The target is a DUF4402 domain-containing protein from Sphingomonas.

Target sequence: MPRRFITSCPRTCVGAATVLCALLASTSASATAVAGAASVTIVAPVIAREEAPLAFGSIDSSSSGVVLTVNPDGTTRCSRAASCTGRASPAIFALTGTAGERVGVTVTDHATLSSAAGDSLQVALTLGSPQLDLIAGKARVAIGGEIIVPAGQAPGGYHGAFHVDVDYQ

Starting nanobody, numbered sequentially along the chain: EVQLVESGGGLVQPGGSLRLSCAASGGTSRIFTMGWFRQAPGKEREFVAAIMLNLGQTAYADSVKGRFTISADNSKNTAYLQMNSLKPEDTAVYYCAKSSGSADWDWGQGTLVTVSS

Modelled complex:
């Protein structure tokens, strides 16, 4: 005989407790003329995933020093437009957490980019928004940067990493 | 809103020196970079020099490298351009610019530098 006997089931019983885990896809950074890799430090339970690295494209500093700014909103400014080519774009991190909560975001002040030959450049980092609401448990963090490339900087691919911290507010 | 006030322009003979200054006031954002551009009559505005305030890293146009020196006083949000060994081709309106890490740089009104014998 089937046992369909259910005396009562409180709302706290096991039927409502089935929770599905989400899988995170890992990403890796790519190199360009000056490129950066991103890393994320997750403060539980917020999960952050890199969707795009901070990239400065290709910079020709052979005849002049160059200042390139990449805004968190994706706009750019180069002090010498002919010297800046390729894709320059902000880093993007996708955040997942508890819907309706608010998170604070911090980023290190700068990053060091290095070439295979050991040459280096410094990048000042810009956070798009220091606080975000998790709409439907999600938010996006944009991180821009500014780089000064001296005249005659050694050619090559430059890359590095920076840290992003996220906490519930 | 941010205001940039340039000073120190003027008339100078070739081989002479001038020191430009640019004070930034207003605004709530950190200033990442201050710098100078110049525009000669009939020419496009060109980059001259820039300095990252917190990192001290600098960039110069080739035409001024070795003759011009950019420096900054972070406590006053002020940049300075020391211009030595001036040449007639340095004659231009010099514009101060500043960046807070945004592509929308702020510009001063300009100060005229004339190098004439």
């Amino acid at each position: 005989m089937p046992r369909r006997f259910i005396t009562s089931c409180p709302r706290t019983c096991v039927g409502a407790a089935t929770v599905l885990c989400a899988l995170l896809a890992s990403t890796s950074a790519s190199a360009t003329a000056v490129a950066g890799a991103a890393s994320v430090t997750i403060v539980a339970p917020v999960i952050a995933r890199e969707e795009a690295p901070l990239a400065f494209g290709s910079i020709d500093s052979s005849s002049s020093g160059v200042v390139l700014t990449v805004n968190p909103d994706g706009t750019t400014r180069c002090s010498r437009a002919a010297s800046c080519t390729g894709r320059a774009s902000p880093a993007i991190f996708a955040l997942t957490g508890t819907a309706g909560e608010r998170v604070g975001v911090t980023v290190t002040d700068h990053a060091t980019l290095s070439s295979a030959a050991g040459d280096s450049l410094q990048v000042a980092l810009t956070l798009g928004s220091p606080q975000l609401d998790l709409i439907a448990g999600k938010a996006r963090v944009a991180i821009g940067g500014e780089i000064i490339v001296p005249a005659g900087q050694a050619p090559g691919g430059y890359h590095g990493a920076f840290h992003v911290d996220v906490d519930y507010q | 809103e941010v205001q940039l006030v340039e000073s120190g322009g003027g008339l100078v003979q070739p081989g002479g020196s001038l020191r430009l200054s640019c004070a930034a006031s207003g605004g709530t954002s950190r200033i990442f970079t201050m710098g100078w551009f110049r525009q000669a009559p009939g020419k496009e505005r060109e980059f001259v020099a820039a300095i990252m305030l917190n990192l001290g890293q600098t960039a110069y146009a080739d035409s001024v490298k070795g003759r011009f020196t950019i420096s900054a006083d972070n406590s006053k949000n002020t940049a300075y351009l020391q211009m030595n060994s001036l040449k007639p081709e340095d004659t231009a309106v010099y514009y101060c610019a500043k960046s807070s890490g945004s592509a929308d740089w702020d510009w001063g009104q300009g100060t005229l530098v004339t190098v004439s014998s």

The structures and binding effects described here were computed, not measured, so however plausible they seem, they remain predictions.

Compared with the starting nanobody, our first reference, the design carrying F32T showed a loss of predicted affinity. Phe32, in the binder's CDR1, had rested against the target's Ala124, and with threonine there the complex could not be modelled reliably. A short, polar side chain probably covered that nonpolar spot less well.

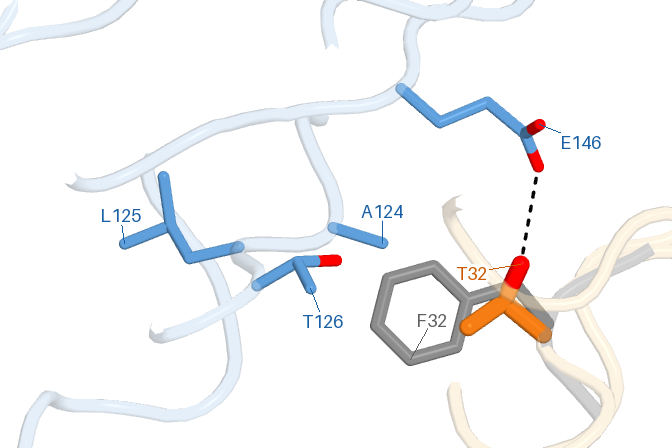
F32T beside the target's Ala124, Thr126 and Glu146, with the old side chain in gray, the new one in orange and target residues in blue. Only one of the repeated predictions is pictured each time, with dashes for its possible hydrogen bonds; the text follows the consensus of the predictions, so the two can differ.

With T58P/A59Y built in, the nanobody was expected to be a looser partner. In CDR2, Thr58 had grazed the target's Ile148 and Pro150, while Ala59 sat against its Gly65. No dependable binding mode emerged. Proline may have distorted the backbone, or tyrosine may have been too bulky.

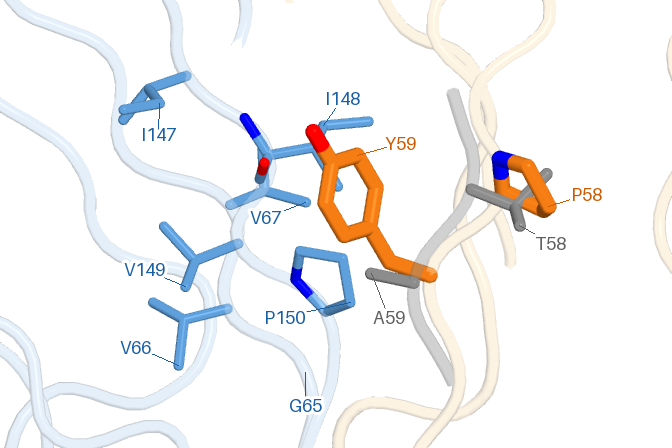
T58P/A59Y laid onto the reference pose, near the target's Gly65, Ile148 and Pro150.

Introducing I51P/A59Q decreased predicted affinity. The binder's Ile51 had only brushed the target's Ile148, and this design's position on the target was uncertain. Again a CDR2 proline came with a larger replacement for Ala59, so neither change could be blamed alone.

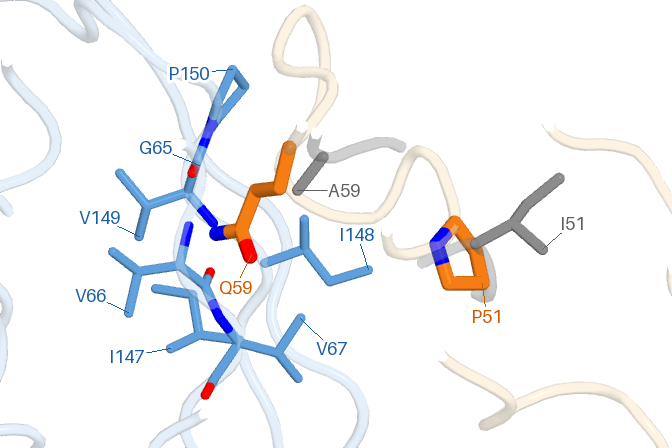
I51P/A59Q laid onto the reference pose, near the target's Gly65 and Ile148.

The modelled effect of L55H/G101D was a probable impairment. Leu55 in CDR2 had leaned on the target's His110, and Gly101 in CDR3 lay at the edge of its Thr69, Asn71 and Thr126. No clear pose was found. Either a more polar residue at 55 or a charged side chain in place of flexible glycine could have been responsible.

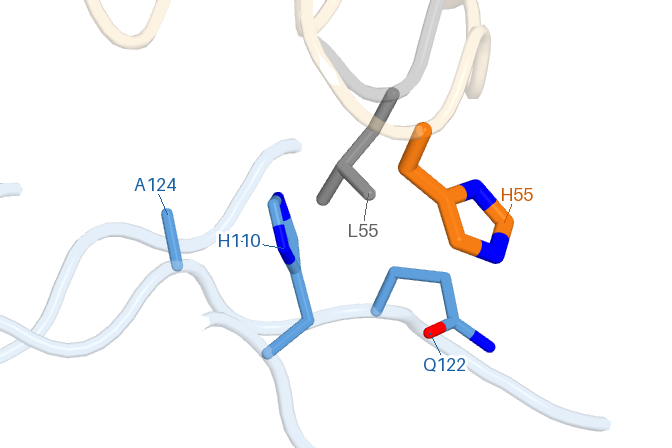
L55H beside the target's His110, Gln122 and Ala124.

For F32L, the computed verdict was a gain, and this design became the reference. Where phenylalanine had packed only against the target's Ala124, leucine also reached Thr126 and Glu146. Being hydrophobic like phenylalanine but smaller and more pliable, it seemed to fit this surface better.

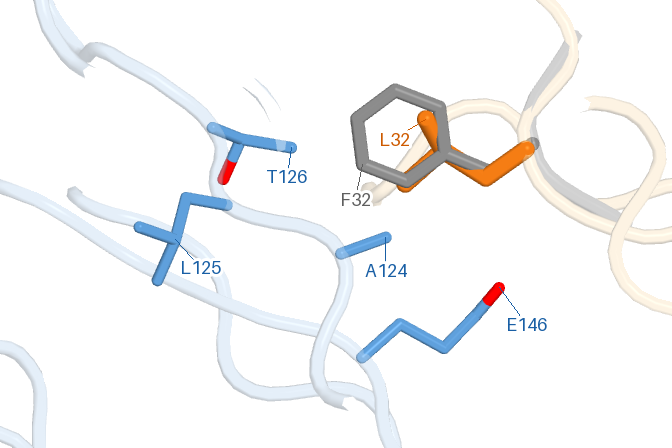
F32L with the target's Ala124, Thr126 and Glu146.

The takeaway for M52R was that predicted binding deteriorated sharply. Met52 in CDR2 had lain against the target's Ile147 and Ile148, and the arginine design could not be placed with any certainty. In these surroundings the longer, charged side chain may have found no comfortable position, though no contacts were available to show why.

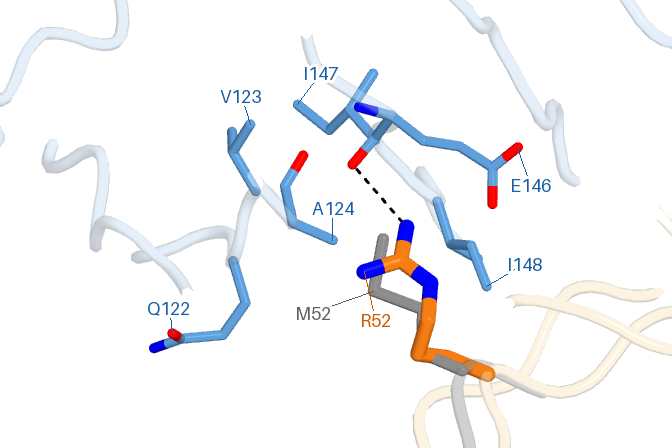
M52R near the target's Glu146, Ile147 and Ile148.

Relative to the reference, the binder carrying L32F/S99D showed a large loss of predicted affinity, and no trustworthy pose. Restoring phenylalanine undid the earlier gain. Meanwhile Ser99 in CDR3, which had hydrogen-bonded to the target's Glu146, became an aspartate, and facing negative charges plausibly deepened the loss.

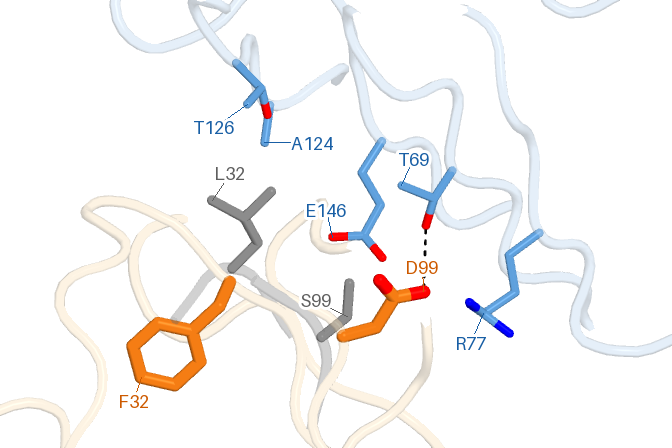
L32F/S99D near the target's Arg77, Ala124, Thr126 and Glu146.

Given S99H alone, the nanobody was predicted to be a far looser partner, with its placement unresolved. Histidine can donate a hydrogen bond, but its ring is much larger than serine's hydroxyl. Together with the aspartate result, this suggested that the link to the target's Glu146 needed a small, neutral donor.

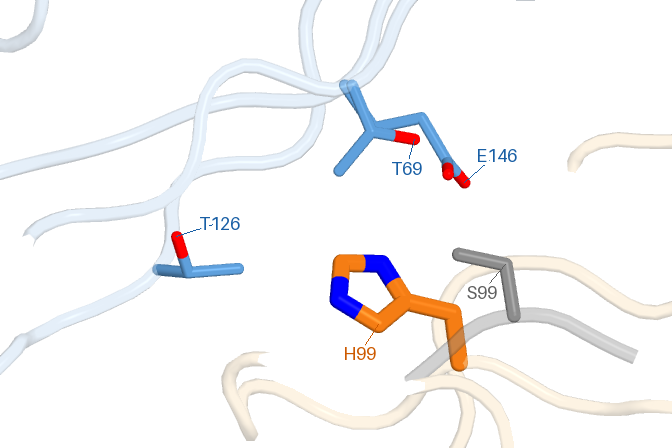
S99H beside the target's Thr69, Thr126 and Glu146.

Introducing T33R/G101S greatly reduced computed affinity. Thr33 in CDR1 had supplied another hydrogen bond to the target's Glu146, and the binder's Gly101 had skimmed the stretch from Thr69 to Asn71, along with Thr126. No convincing complex formed. Arginine complements glutamate in charge but may have lacked room, and the serine could also have contributed.

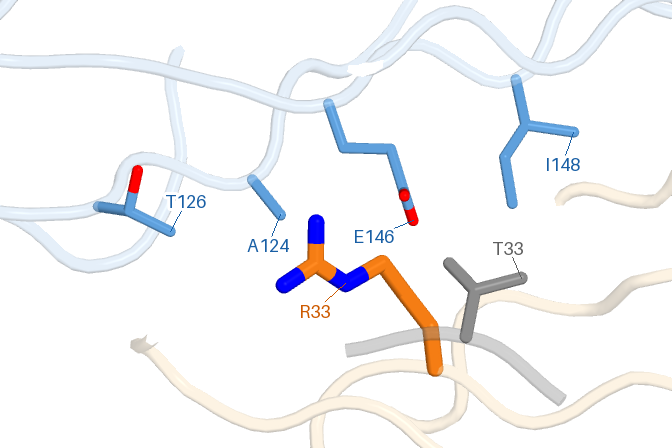
T33R near the target's Ala124, Glu146 and Ile148.

L32F/I51L came out as a likely impairment in the modelling. The binder's Phe32 again met only the target's Ala124, giving up Thr126 and Glu146, while Leu51 brushed Ile148 just as isoleucine had. The binder's Ala103 also slipped off the target's Thr75. The reduced packing was consistent with the earlier preference for leucine at 32.

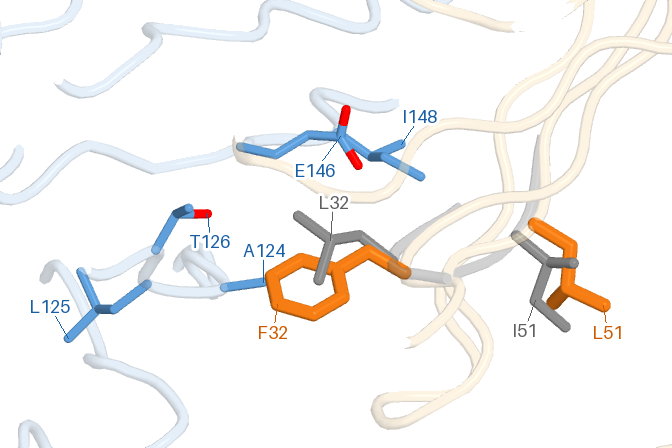
L32F/I51L with the target's Ala124, Thr126, Glu146 and Ile148.

The predicted verdict on M52L/A103P was a heavy loss. The binder's Leu52 kept the target's Ile148 but lost Ile147. In CDR3, Ala103 had packed against the target's Thr75 and Thr76 and made a backbone hydrogen bond to Arg77, whereas proline only glanced off Asn71, Thr75 and Arg77. Proline stiffens a loop and lacks an amide hydrogen, which might explain the missing bond, but both sites lost contact and either could have mattered.

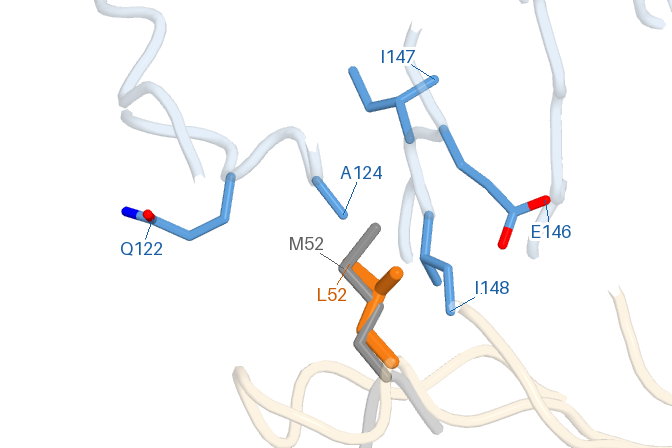
M52L beside the target's Glu146, Ile147 and Ile148.

For I51L by itself, the upshot was that modelled binding deteriorated badly, leaving no reliable pose. The binder's Ile51 had hardly met the target's Ile148, so its contacts did not explain this. Nor did they explain why the same change had cost less alongside Phe32.

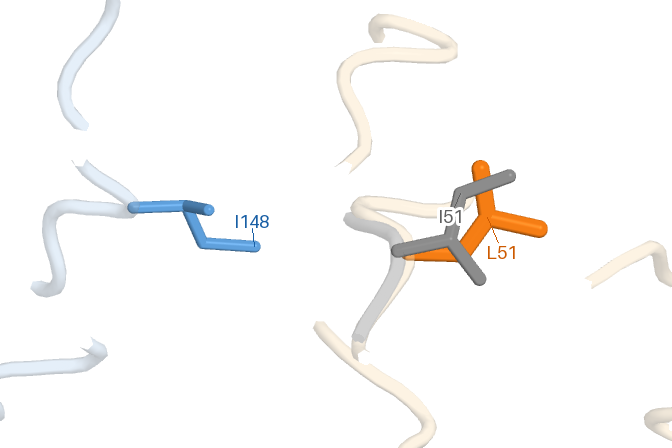
I51L next to the target's Ile148.

Against the reference, the design carrying A59I showed a steep drop in predicted affinity and could not be positioned with confidence. The binder's Ala59 had nestled against the target's Gly65, right beside the backbone hydrogen bond from the binder's Tyr60 to that glycine. So close an approach probably left little space, which would also fit the tyrosine and glutamine designs.

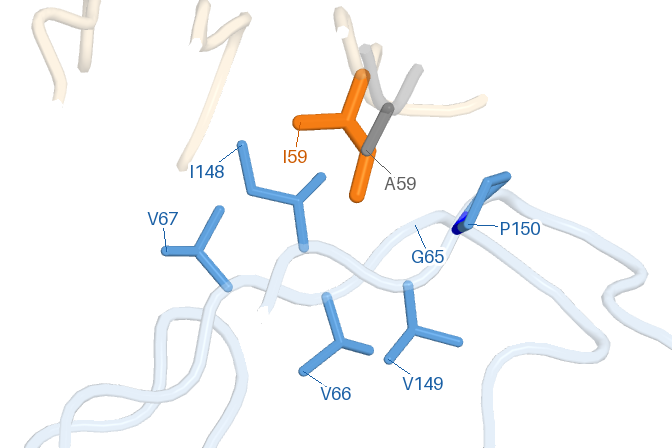
A59I near the target's Gly65, Val66 and Val67.

With L32T/L55H in place, the nanobody was expected to be a much looser partner, and its binding mode was undetermined. The binder's Leu32 had covered the target's Ala124, Thr126 and Glu146, and Leu55 its His110 and Gln122. Trading both for more polar residues likely weakened this packing, although histidine was never tried alone.

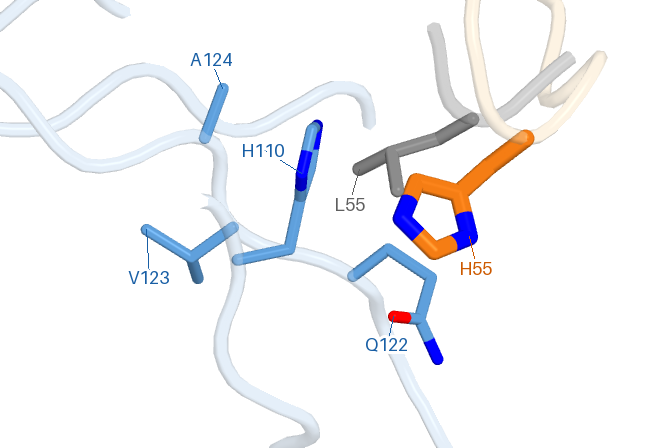
L55H near the target's His110, Gln122 and Val123.

Introducing T33S greatly increased predicted affinity, making this design the new reference. Serine kept the hydrogen bond to the target's Glu146 while shedding a methyl group. Elsewhere, the binder's Asp104 gained a salt bridge to the target's Arg77, its Arg30 packed against Asp109, and its Met52 gained Ala124 while releasing Ile147. The smaller side chain apparently let the surrounding loops settle differently.

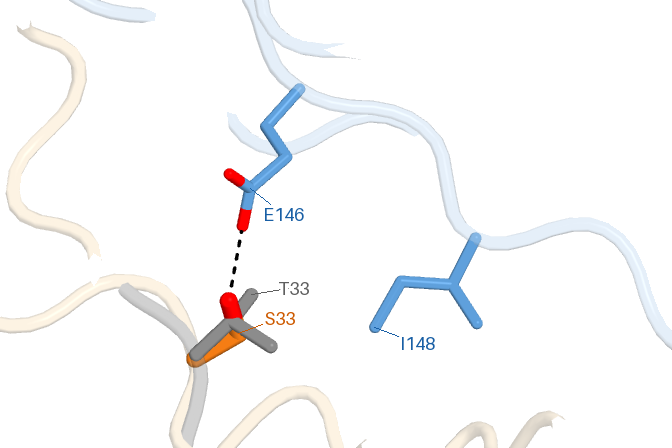
T33S with the target's Glu146 and Ile148.

M52R/S102V was modelled as a probable improvement and became the reference. The binder's Met52 had by now lain across the target's Gln122, Val123, Ala124 and Ile148. Arginine kept Ala124 and Ile148 and engaged Glu146 through packing, a salt bridge and a hydrogen bond to its backbone. In CDR3, Ser102 had only skirted the target's Thr69 and Asn71, but valine packed against Pro72 and hydrogen-bonded to Asn71 through its backbone.

The binder's Gly101 also switched its backbone hydrogen bond from the target's Asn71 to Thr126, and Trp105 added a contact with Cys78, while Gln57 lost its bonds to the backbone of Gln122 and Ile148. M52R alone had fared very poorly with Thr33 present. Ser33 may have made room for it, or Val102 may have supplied the gain; these designs could not distinguish the two.

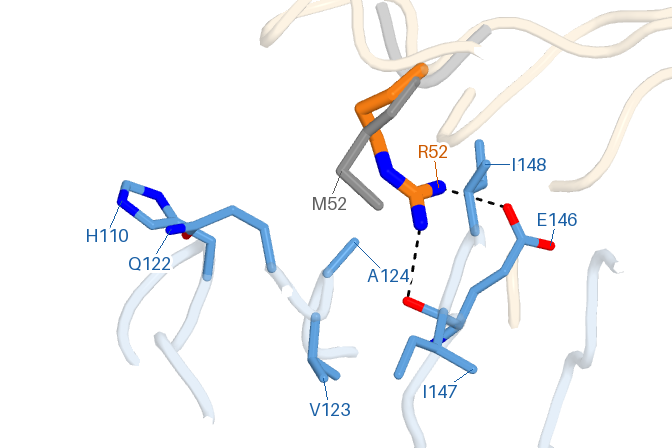
M52R among the target's Gln122, Ala124, Glu146 and Ile148.

For S33R, the computed verdict was a large loss, with no credible pose. The change removed the binder's serine hydroxyl from the target's Glu146 and put a second arginine near Arg52. Since serine had beaten threonine here and both Arg33 designs had fallen far behind, crowding seemed the likeliest cause.

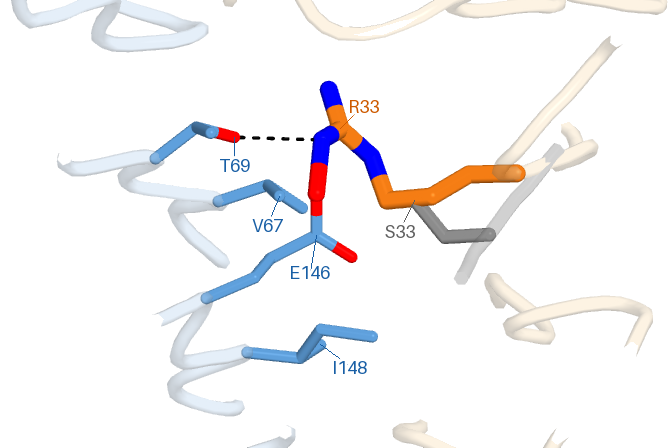
S33R near the target's Val67, Thr69, Glu146 and Ile148.

The best design overall carried F32L/T33S/M52R/S102V. It had a confidently modelled interface and was predicted to bind far better than the starting nanobody.

Final sequence: EVQLVESGGGLVQPGGSLRLSCAASGGTSRILSMGWFRQAPGKEREFVAAIRLNLGQTAYADSVKGRFTISADNSKNTAYLQMNSLKPEDTAVYYCAKSSGVADWDWGQGTLVTVSS

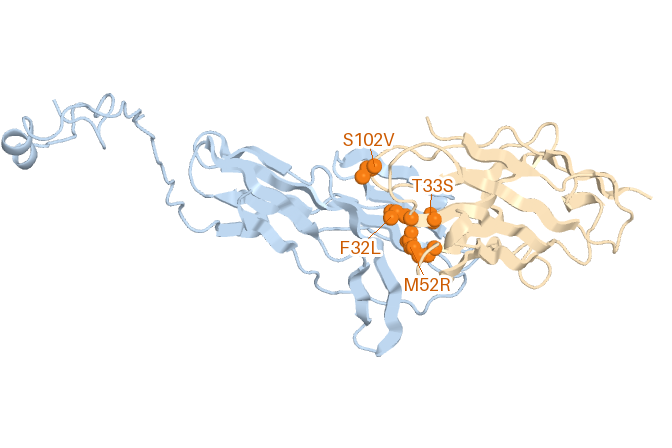
The final complex, with the target in pale blue, the binder in pale orange and the side chains that differ from the start as orange spheres.

The predictions favored a binder that surrounded the target's Glu146 with small hydroxyl side chains at 33 and 99, and a pliable hydrophobic leucine at 32 to cover Ala124 and Thr126. Arginine at 52 added a salt bridge to Glu146, but was favored only in the company of Ser33 and Val102.

Around that center, the preferred binder kept Leu55 against the target's His110 and Gln122, and a small Ala59 so that it and Tyr60 lay close to Gly65. Its CDR3 offered backbone hydrogen bonds from Gly101 and Val102 to the target's Thr126 and Asn71, and an acidic Asp104 for Arg77. The binder's aromatic Phe37, Phe47 and Trp105, never varied, together covered the patch around the target's Val67 and Ser79.

The predictions argued against bulk at binder positions 33, 59 and 99, an acid facing the target's Glu146, threonine at 32 and leucine in place of Ile51. Prolines in CDR2 or CDR3 and replacements for Leu55 or Gly101 also looked unpromising, though each was tested only alongside another change.